# Fitting an antibody to a Cro/CI family regulator

How does an antibody grip a surface where positive, negative and nonpolar side chains crowd together? Burying a charge costs it its water, so close packing must be balanced against polar partnerships. That is the problem at this site, made mostly of helices and loops, on a Cro/CI family transcriptional regulator from Betaproteobacteria.

Target: MVRSHLVELMRRHYLKATELARLANVNRSTVAALTRDRATRVDLSALERICTVLGCGLGDLLEIVPDEPRQNDNPPTARAT

Starting antibody Fv: VH: EVQLVESGGVVVQPGGSLRLSCAASGFTISDYEMSWVRQAPGKGLEWVSLITALEDNKYYADSVKGRFTISRDNSKNSLYLQMSSLRAEDTALYYCASRQFRVTSGIYIYTYVWGKGTTVTVSS VL: DIQMTQSPSSLSASVGDRVTITCQASQVISDFLNWYQQKPGKAPKLLIYDATKLQTGVPSRFSGSGSGTDFTFTISSLQPEDIATYYCQQHYDLPLTFGPGTKVDIK

Computed backbone of the complex, before any changes:
């Protein structure tokens, strides 16, 4: 499954969802869906604009993680320490 | 090489005004979060104000809100703290600091750069 | 506002001793916690960021643990140069807040 790190990135920048949506010129619903891990489809250009605002790569924003019921060889979790 | 140098700290009367400056070298302040942190004599560290790298959003501790204004001048690579309505409790060593970071695989890696501070004394 | 507390307020220990300092946040802050060392007359120096991560150039005798509201900072073997005051600081939410500090002395 794909996990979004957008909540952590926004928090580390002290950035509200409404501000990110305005800066990246994306719908607030797109930002909200990414912050709740509910996005199943996202425009690639919206992802690019979000990453540009946050100063990160796409792989910093989105991570592929194992599906829940499996034994886990551990890719990084959504929350880094 | 990478350095922050504060200036402008003096003795000032209660109710007075003062502007602190912080000159950066070895990096561009517009790219990074900048803060003022103060330390009263014999006391702990107190965050005062912050200007974000994105949007230049400005935030203040409740103790200084409405009296202090943070700003930066990118052409001079300098951070400022405009202080007004100064009180005895504002007497402190004022540090300028920068949070420098990069993101690797969703992980923030931080470095903080600190100046040596400039002393403000508000005579009671 | 997120209030930070530290314990103890001061301690004295011998060279080679294990030193432990605790820090508690008034609300859940995940791992958004930094540890700073401040030696007399000097600016603070970051030792540990995000609760557990050792800053570049910091000796491995320093470590941090915890998440949520309860955090621990440890010096595995106290050295004479570790005489300082240690501060925790949350960076989860604004206003940023520091703990009151823990003064560490050598006997």
């Amino acid at each position: 499954m794909v996990r979004s790190h957008l909540v952590e990135l926004m928090r580390r920048h002290y950035l509200k969802a409404t501000e990110l949506a305005r800066l990246a010129n994306v719908n607030r619903s797109t930002v909200a869906a990414l912050t709740r891990d509910r996005a199943t489809r996202v425009d690639l250009s919206a992802l690019e604009r979000i990453c540009t605002v946050l100063g990160c790569g796409l792989g910093d924003l989105l991570e592929i993680v194992p599906d829940e019921p499996r034994q886990n060889d551990n890719p990084p979790t959504a929350r880094a320490t | 090489e990478v350095q922050l140098v504060e200036s402008g700290g003096v003795v000032v009367q209660p109710g007075g005004s003062l502007r602190l400056s912080c000159a950066a070298s070895g990096f561009t302040i517009s790219d990074y979060e900048m803060s003022w942190v103060r330390q009263a004599p014999g006391k702990g560290l107190e965050w005062v104000s912050l200007i974000t790298a994105l949007e230049d959003n400005k935030y203040y501790a409740d103790s200084v809100k409405g009296r202090f204004t943070i700003s930066r001048d990118n052409s001079k690579n300098s951070l400022y703290l405009q202080m007004s309505s100064l009180r005895a409790e504002d007497t402190a060593l004022y540090y300028c600091a920068s949070r420098q970071f990069r993101v690797t695989s969703g992980i923030y890696i931080y470095t903080y750069v600190w100046g040596k501070g400039t002393t403000v004394t508000v005579s009671s | 506002d997120i209030q930070m507390t530290q314990s103890p307020s001061s301690l004295s220990a011998s060279v080679g001793d294990r030193v432990t300092i605790t820090c508690q946040a008034s609300q859940v802050i995940s791992d958004f916690l930094n540890w700073y060392q401040q030696k007399p007359g000097k600016a603070p120096k970051l030792l540990i960021y995000d609760a557990t991560k050792l800053q570049t150039g910091v000796p491995s005798r320093f470590s941090g643990s915890g998440s949520g509201t309860d955090f621990t900072f440890t010096i595995s073997s106290l050295q004479p140069e570790d005489i300082a005051t240690y501060y925790c600081q949350q960076h989860y939410d604004l206003p940023l807040t520091f703990g009151p500090g823990t003064k560490v002395d050598i006997k």

All structures and binding effects here are computed and would need experimental confirmation. Numbering is sequential along each chain. Antibody residues are labelled heavy or light, and all others belong to the target. Each design is compared with the parent sequence, the best so far.

## 1. Heavy N57->Y / I107->F

Heavy N57 hydrogen-bonds to E19, while heavy I107 has no lasting target contact. If you make both replacements, predicted binding stays about level, and the parent sequence is kept.

The tyrosine lies against L15 and E19 and hydrogen-bonds to R22, while the phenylalanine finds no partner. One hydrogen bond appears to be traded for another.

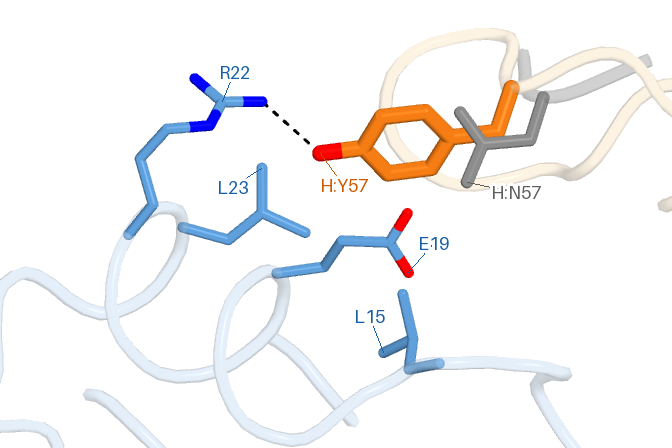
Heavy N57->Y near L15, E19 and R22, with the old side chain gray, the new one orange and target residues blue. These views use one predicted model apiece and draw its polar contacts as dashes; the description keeps to bonds found in a majority of the models.

## 2. Light D50->Y

Light D50, in CDR-L2, forms a salt bridge with R12. Its replacement by tyrosine is a large predicted loss for binding and is dropped.

The complex cannot be modelled reliably, so the new contacts are unknown. Lost charge pairing and added bulk are both plausible causes.

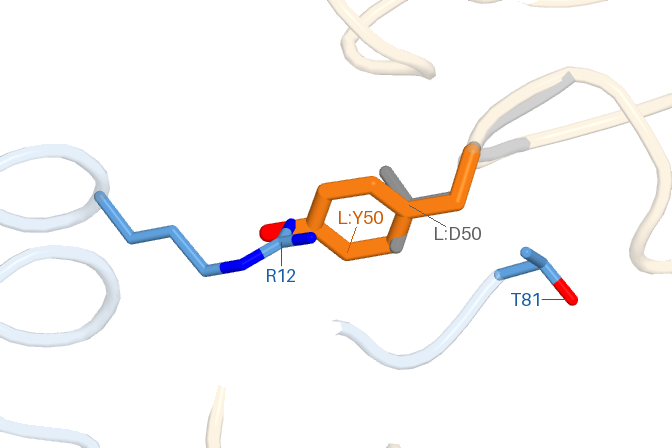
Light D50->Y laid onto the parent's pose, near R12 and T81.

## 3. Heavy Y110->A

Heavy Y110, in CDR-H3, hydrogen-bonds to R12. With alanine in place, predicted binding is about the same as for the parent sequence, which stays.

That bond disappears, as do polar links to E19 and R22, while heavy E33 gains a hydrogen bond to Y14. The tyrosine seems dispensable, perhaps because other contacts readjust.

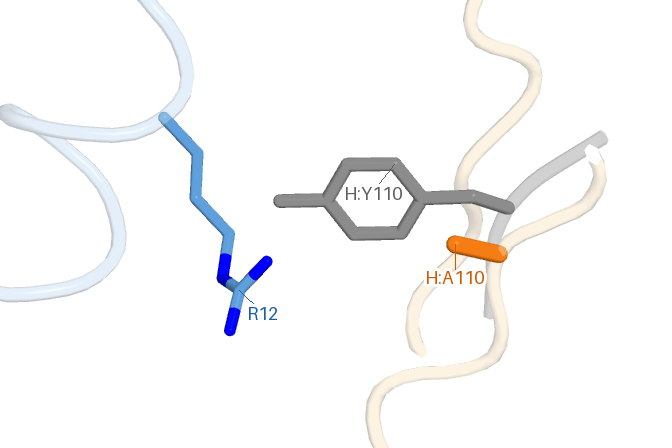
Heavy Y110->A beside R12.

## 4. Heavy E55->P / light D31->K

Heavy E55 forms a salt bridge with R22 and touches L23; light D31 only grazes R12 and the target's tail. Of the parent sequence and this variant, neither is the clearly better predicted binder, so the parent stays.

Proline rests against L23 and V53. Lysine pairs with E8 but sits near the positive R12, so gains and costs may cancel.

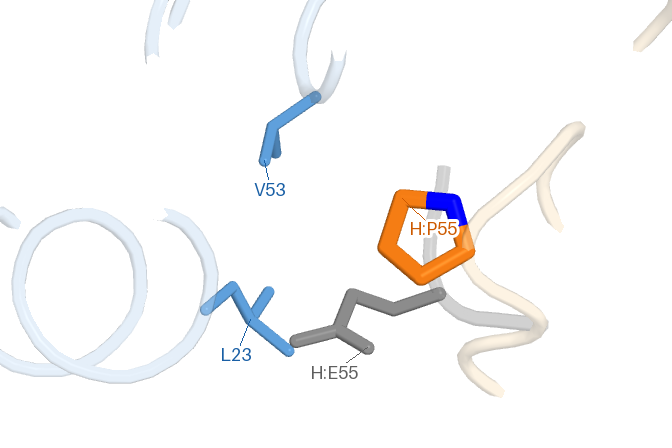
Heavy E55->P near L23 and V53, with the parent laid onto the new pose.

## 5. Heavy G106->L / light F32->W

The backbone of heavy G106 hydrogen-bonds to D60, and light F32, in CDR-L1, lies against R11 and R12. Introducing both replacements is predicted to raise binding, and this becomes the parent sequence.

Leucine keeps the backbone bond and adds packing against H5, D60 and E63. Tryptophan covers both arginines and reaches E8. Extra buried surface probably helps, though neither replacement can be credited alone.

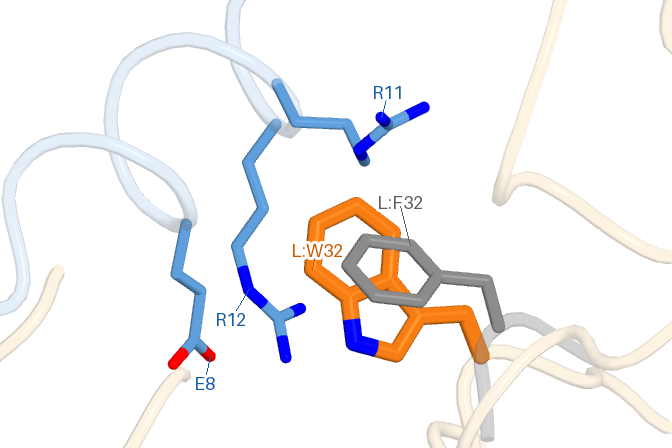
Light F32->W beside E8, R11 and R12.

## 6. Heavy F101->L / light L94->F

Heavy F101 touches R12 and H13, and light L94, in CDR-L3, touches Y14. If you make these replacements, predicted binding goes up, and both are carried forward.

Each keeps its partners, while heavy R99 moves its hydrogen bond from the R12 backbone to Y14, and heavy V103 reaches L9. The pair may simply fit the surface better.

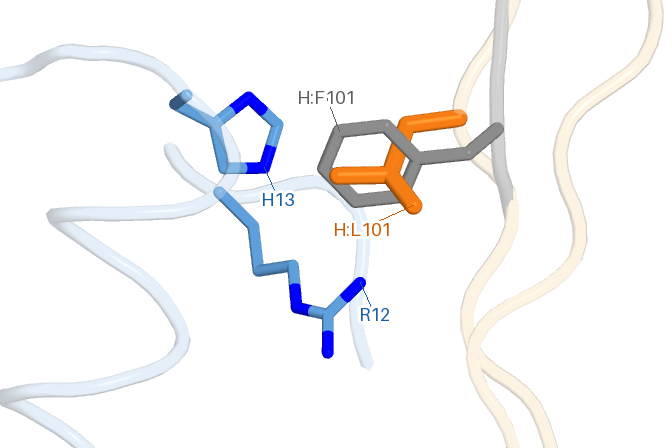
Heavy F101->L beside R12 and H13.

## 7. Heavy Y108->Q / light W32->S

Heavy Y108 covers E8, L9 and R12, and light W32 covers R11 and R12. The double replacement is a large predicted loss and is discarded.

Both smaller, polar side chains only skim the target. Losing broad aromatic faces against this helix is the likely cause, with each ring's share unknown.

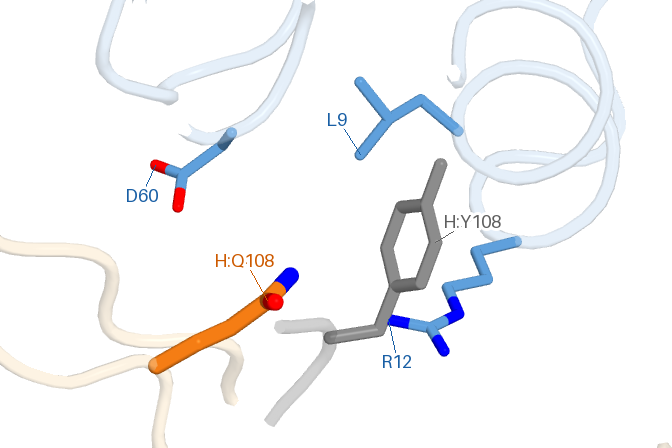
Heavy Y108->Q near L9, R12 and D60, with the parent laid onto the new pose.

## 8. Light D50->Q

Light D50 still pairs with R12. With glutamine in place, predicted binding is far weaker than for the parent sequence, so aspartate stays.

The neutral amide hardly contacts R12. Since both glutamine and tyrosine fare badly, the negative charge is probably what matters.

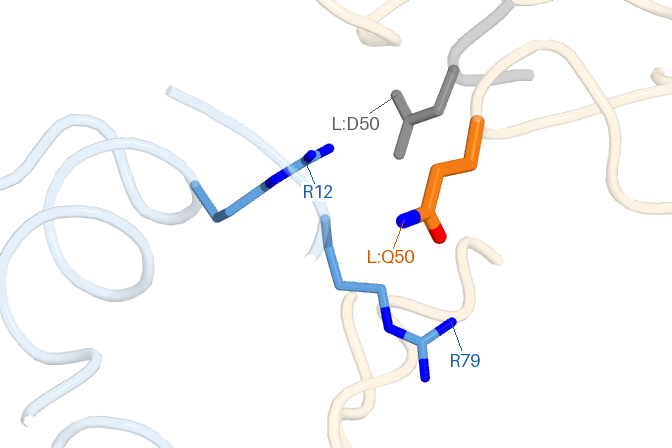
Light D50->Q near R12 and R79.

## 9. Heavy L54->R / E55->L

In CDR-H2, heavy L54 rests on H13 and L15. Heavy E55 pairs with R22 and touches L23 and the like-charged E19. Of the two sequences, the better predicted binder is by far the parent, which is retained.

The new leucine still touches E19 and L23, but arginine leaves H13 and L15, and heavy L50 and heavy T52 lose Y14. A charge at heavy 54 may unsettle the loop's packing.

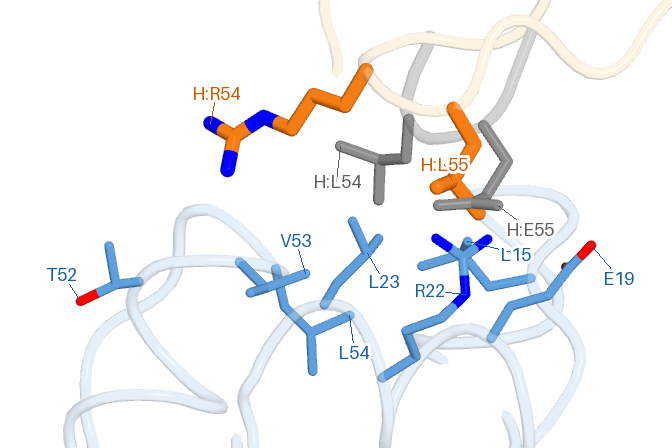
Heavy L54->R / E55->L near L15, E19, R22, L23 and V53.

## 10. Heavy L54->M / E55->R

Again heavy L54 starts against H13 and L15, and heavy E55 paired with R22. Introducing methionine and arginine is expected to lower binding sharply, and neither is kept.

No dependable structure emerges. Arginine might repel R22, but there are no contacts to support an explanation.

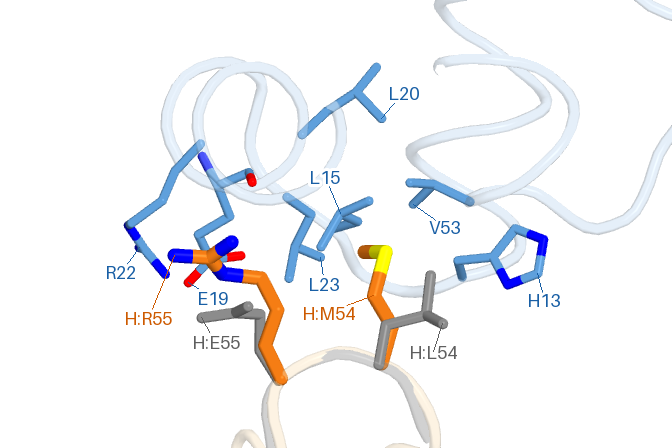
Heavy L54->M / E55->R laid onto the parent's pose, near H13, L15, E19 and R22.

## 11. Heavy E55->A

Heavy E55, close to both R22 and E19, now changes alone. If you make it alanine, predicted binding goes up, giving a new parent sequence.

Alanine touches only E19. Relief from repulsion and from burying a carboxylate may outweigh the lost salt bridge. This suggests that losing that bridge does not itself explain designs 9 and 10.

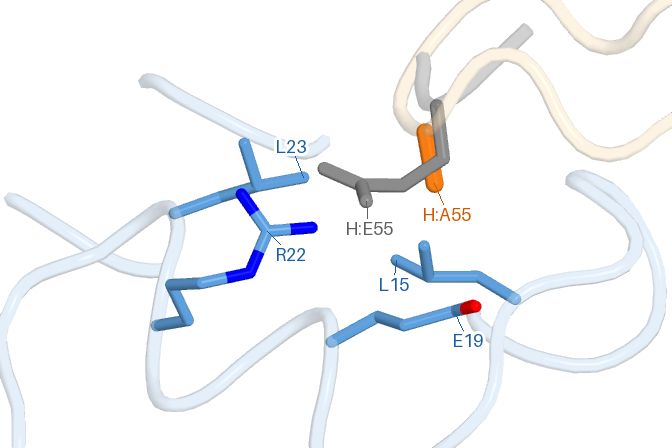
Heavy E55->A near L15, E19, R22 and L23.

## 12. Heavy R99->M / light H91->W

Heavy R99 and the backbone of light H91 both hydrogen-bond to Y14. Replacing them is a large predicted loss, so the parent sequence stands.

Methionine makes no lasting contact, while tryptophan keeps the backbone bond and presses against R12. The missing arginine bond, crowding by the larger ring, or both could be responsible.

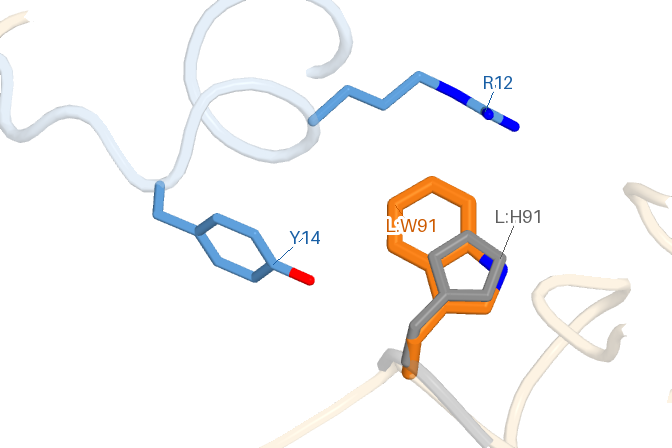
Light H91->W beside R12 and Y14.

## 13. Heavy L101->D

Heavy L101, in CDR-H3, sits against R12 and H13. With aspartate in place, predicted binding is much weaker than for the parent sequence, which keeps its leucine.

Aspartate forms a salt bridge with R12, but the antibody shifts and CDR-H2 loses contacts with L15 and E19. The bridge apparently cannot repay the lost nonpolar packing.

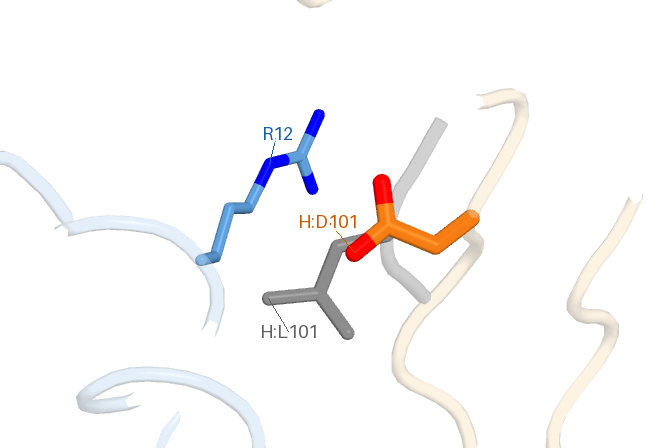
Heavy L101->D beside R12, with the parent laid onto the new pose.

## 14. Light W32->Y

Light W32 lies across R11 and R12. Of the parent sequence and the tyrosine variant, the better predicted binder is the parent, so tryptophan stays.

Tyrosine touches the same arginines, and heavy R99 switches from Y14 to the R12 backbone. Tryptophan's broader ring probably covers the arginines better.

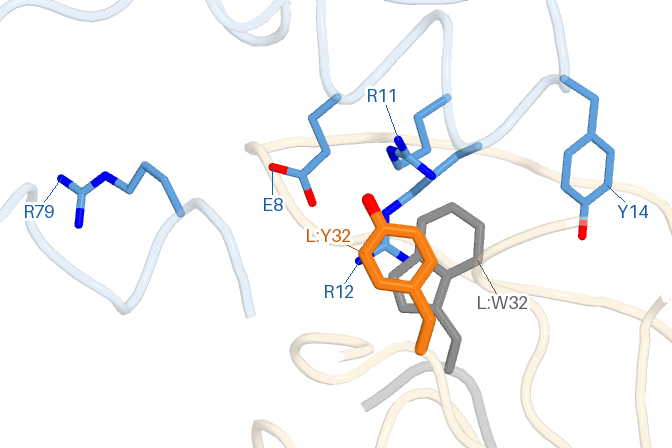
Light W32->Y near E8, R11, R12 and Y14.

## 15. Heavy L101->E

Heavy L101 contacts R12 and H13. Introducing glutamate is predicted to lower binding greatly, and the parent sequence is kept.

Glutamate touches R12 and pairs with it but gives up H13, and light D31 loses its own salt bridge to R12. Both acids thus point to a nonpolar preference here.

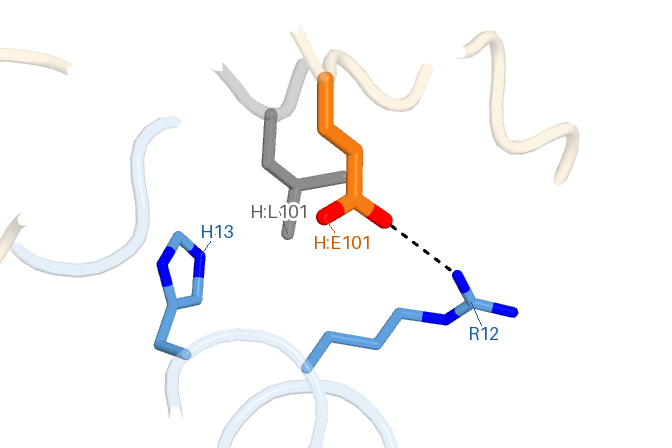
Heavy L101->E beside R12 and H13.

## What the predictions favor

The best is design 11, carrying heavy E55->A / F101->L / G106->L and light F32->W / L94->F. It is predicted to bind far better than the start, with a confidently modelled interface.

Final sequence: VH: EVQLVESGGVVVQPGGSLRLSCAASGFTISDYEMSWVRQAPGKGLEWVSLITALADNKYYADSVKGRFTISRDNSKNSLYLQMSSLRAEDTALYYCASRQLRVTSLIYIYTYVWGKGTTVTVSS VL: DIQMTQSPSSLSASVGDRVTITCQASQVISDWLNWYQQKPGKAPKLLIYDATKLQTGVPSRFSGSGSGTDFTFTISSLQPEDIATYYCQQHYDFPLTFGPGTKVDIK

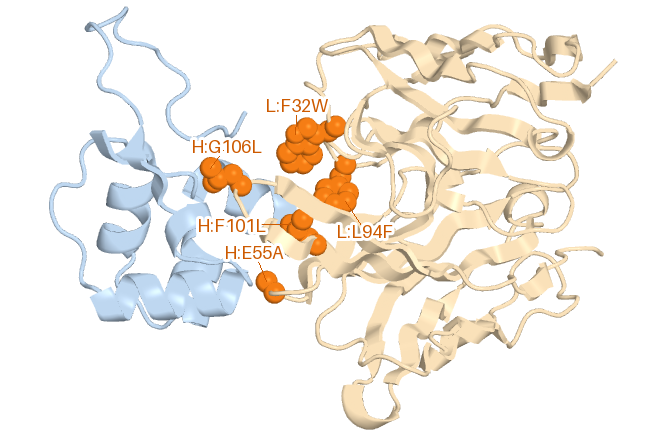
The final complex, with the target pale blue, the antibody pale orange and changed side chains as orange spheres.

The predictions favor surrounding R12 with an acid at light 50, tryptophan at light 32 and leucine at heavy 101. Paired replacements also support an aromatic ring at heavy 108, leucine at heavy 106 beside D60, and heavy R99 and light F94 around Y14. In CDR-H2, they favor a small neutral residue at heavy 55 and probably leucine at heavy 54.

They argue against neutralizing light D50, shrinking light W32 or placing an acid at heavy 101, even though it gains a salt bridge.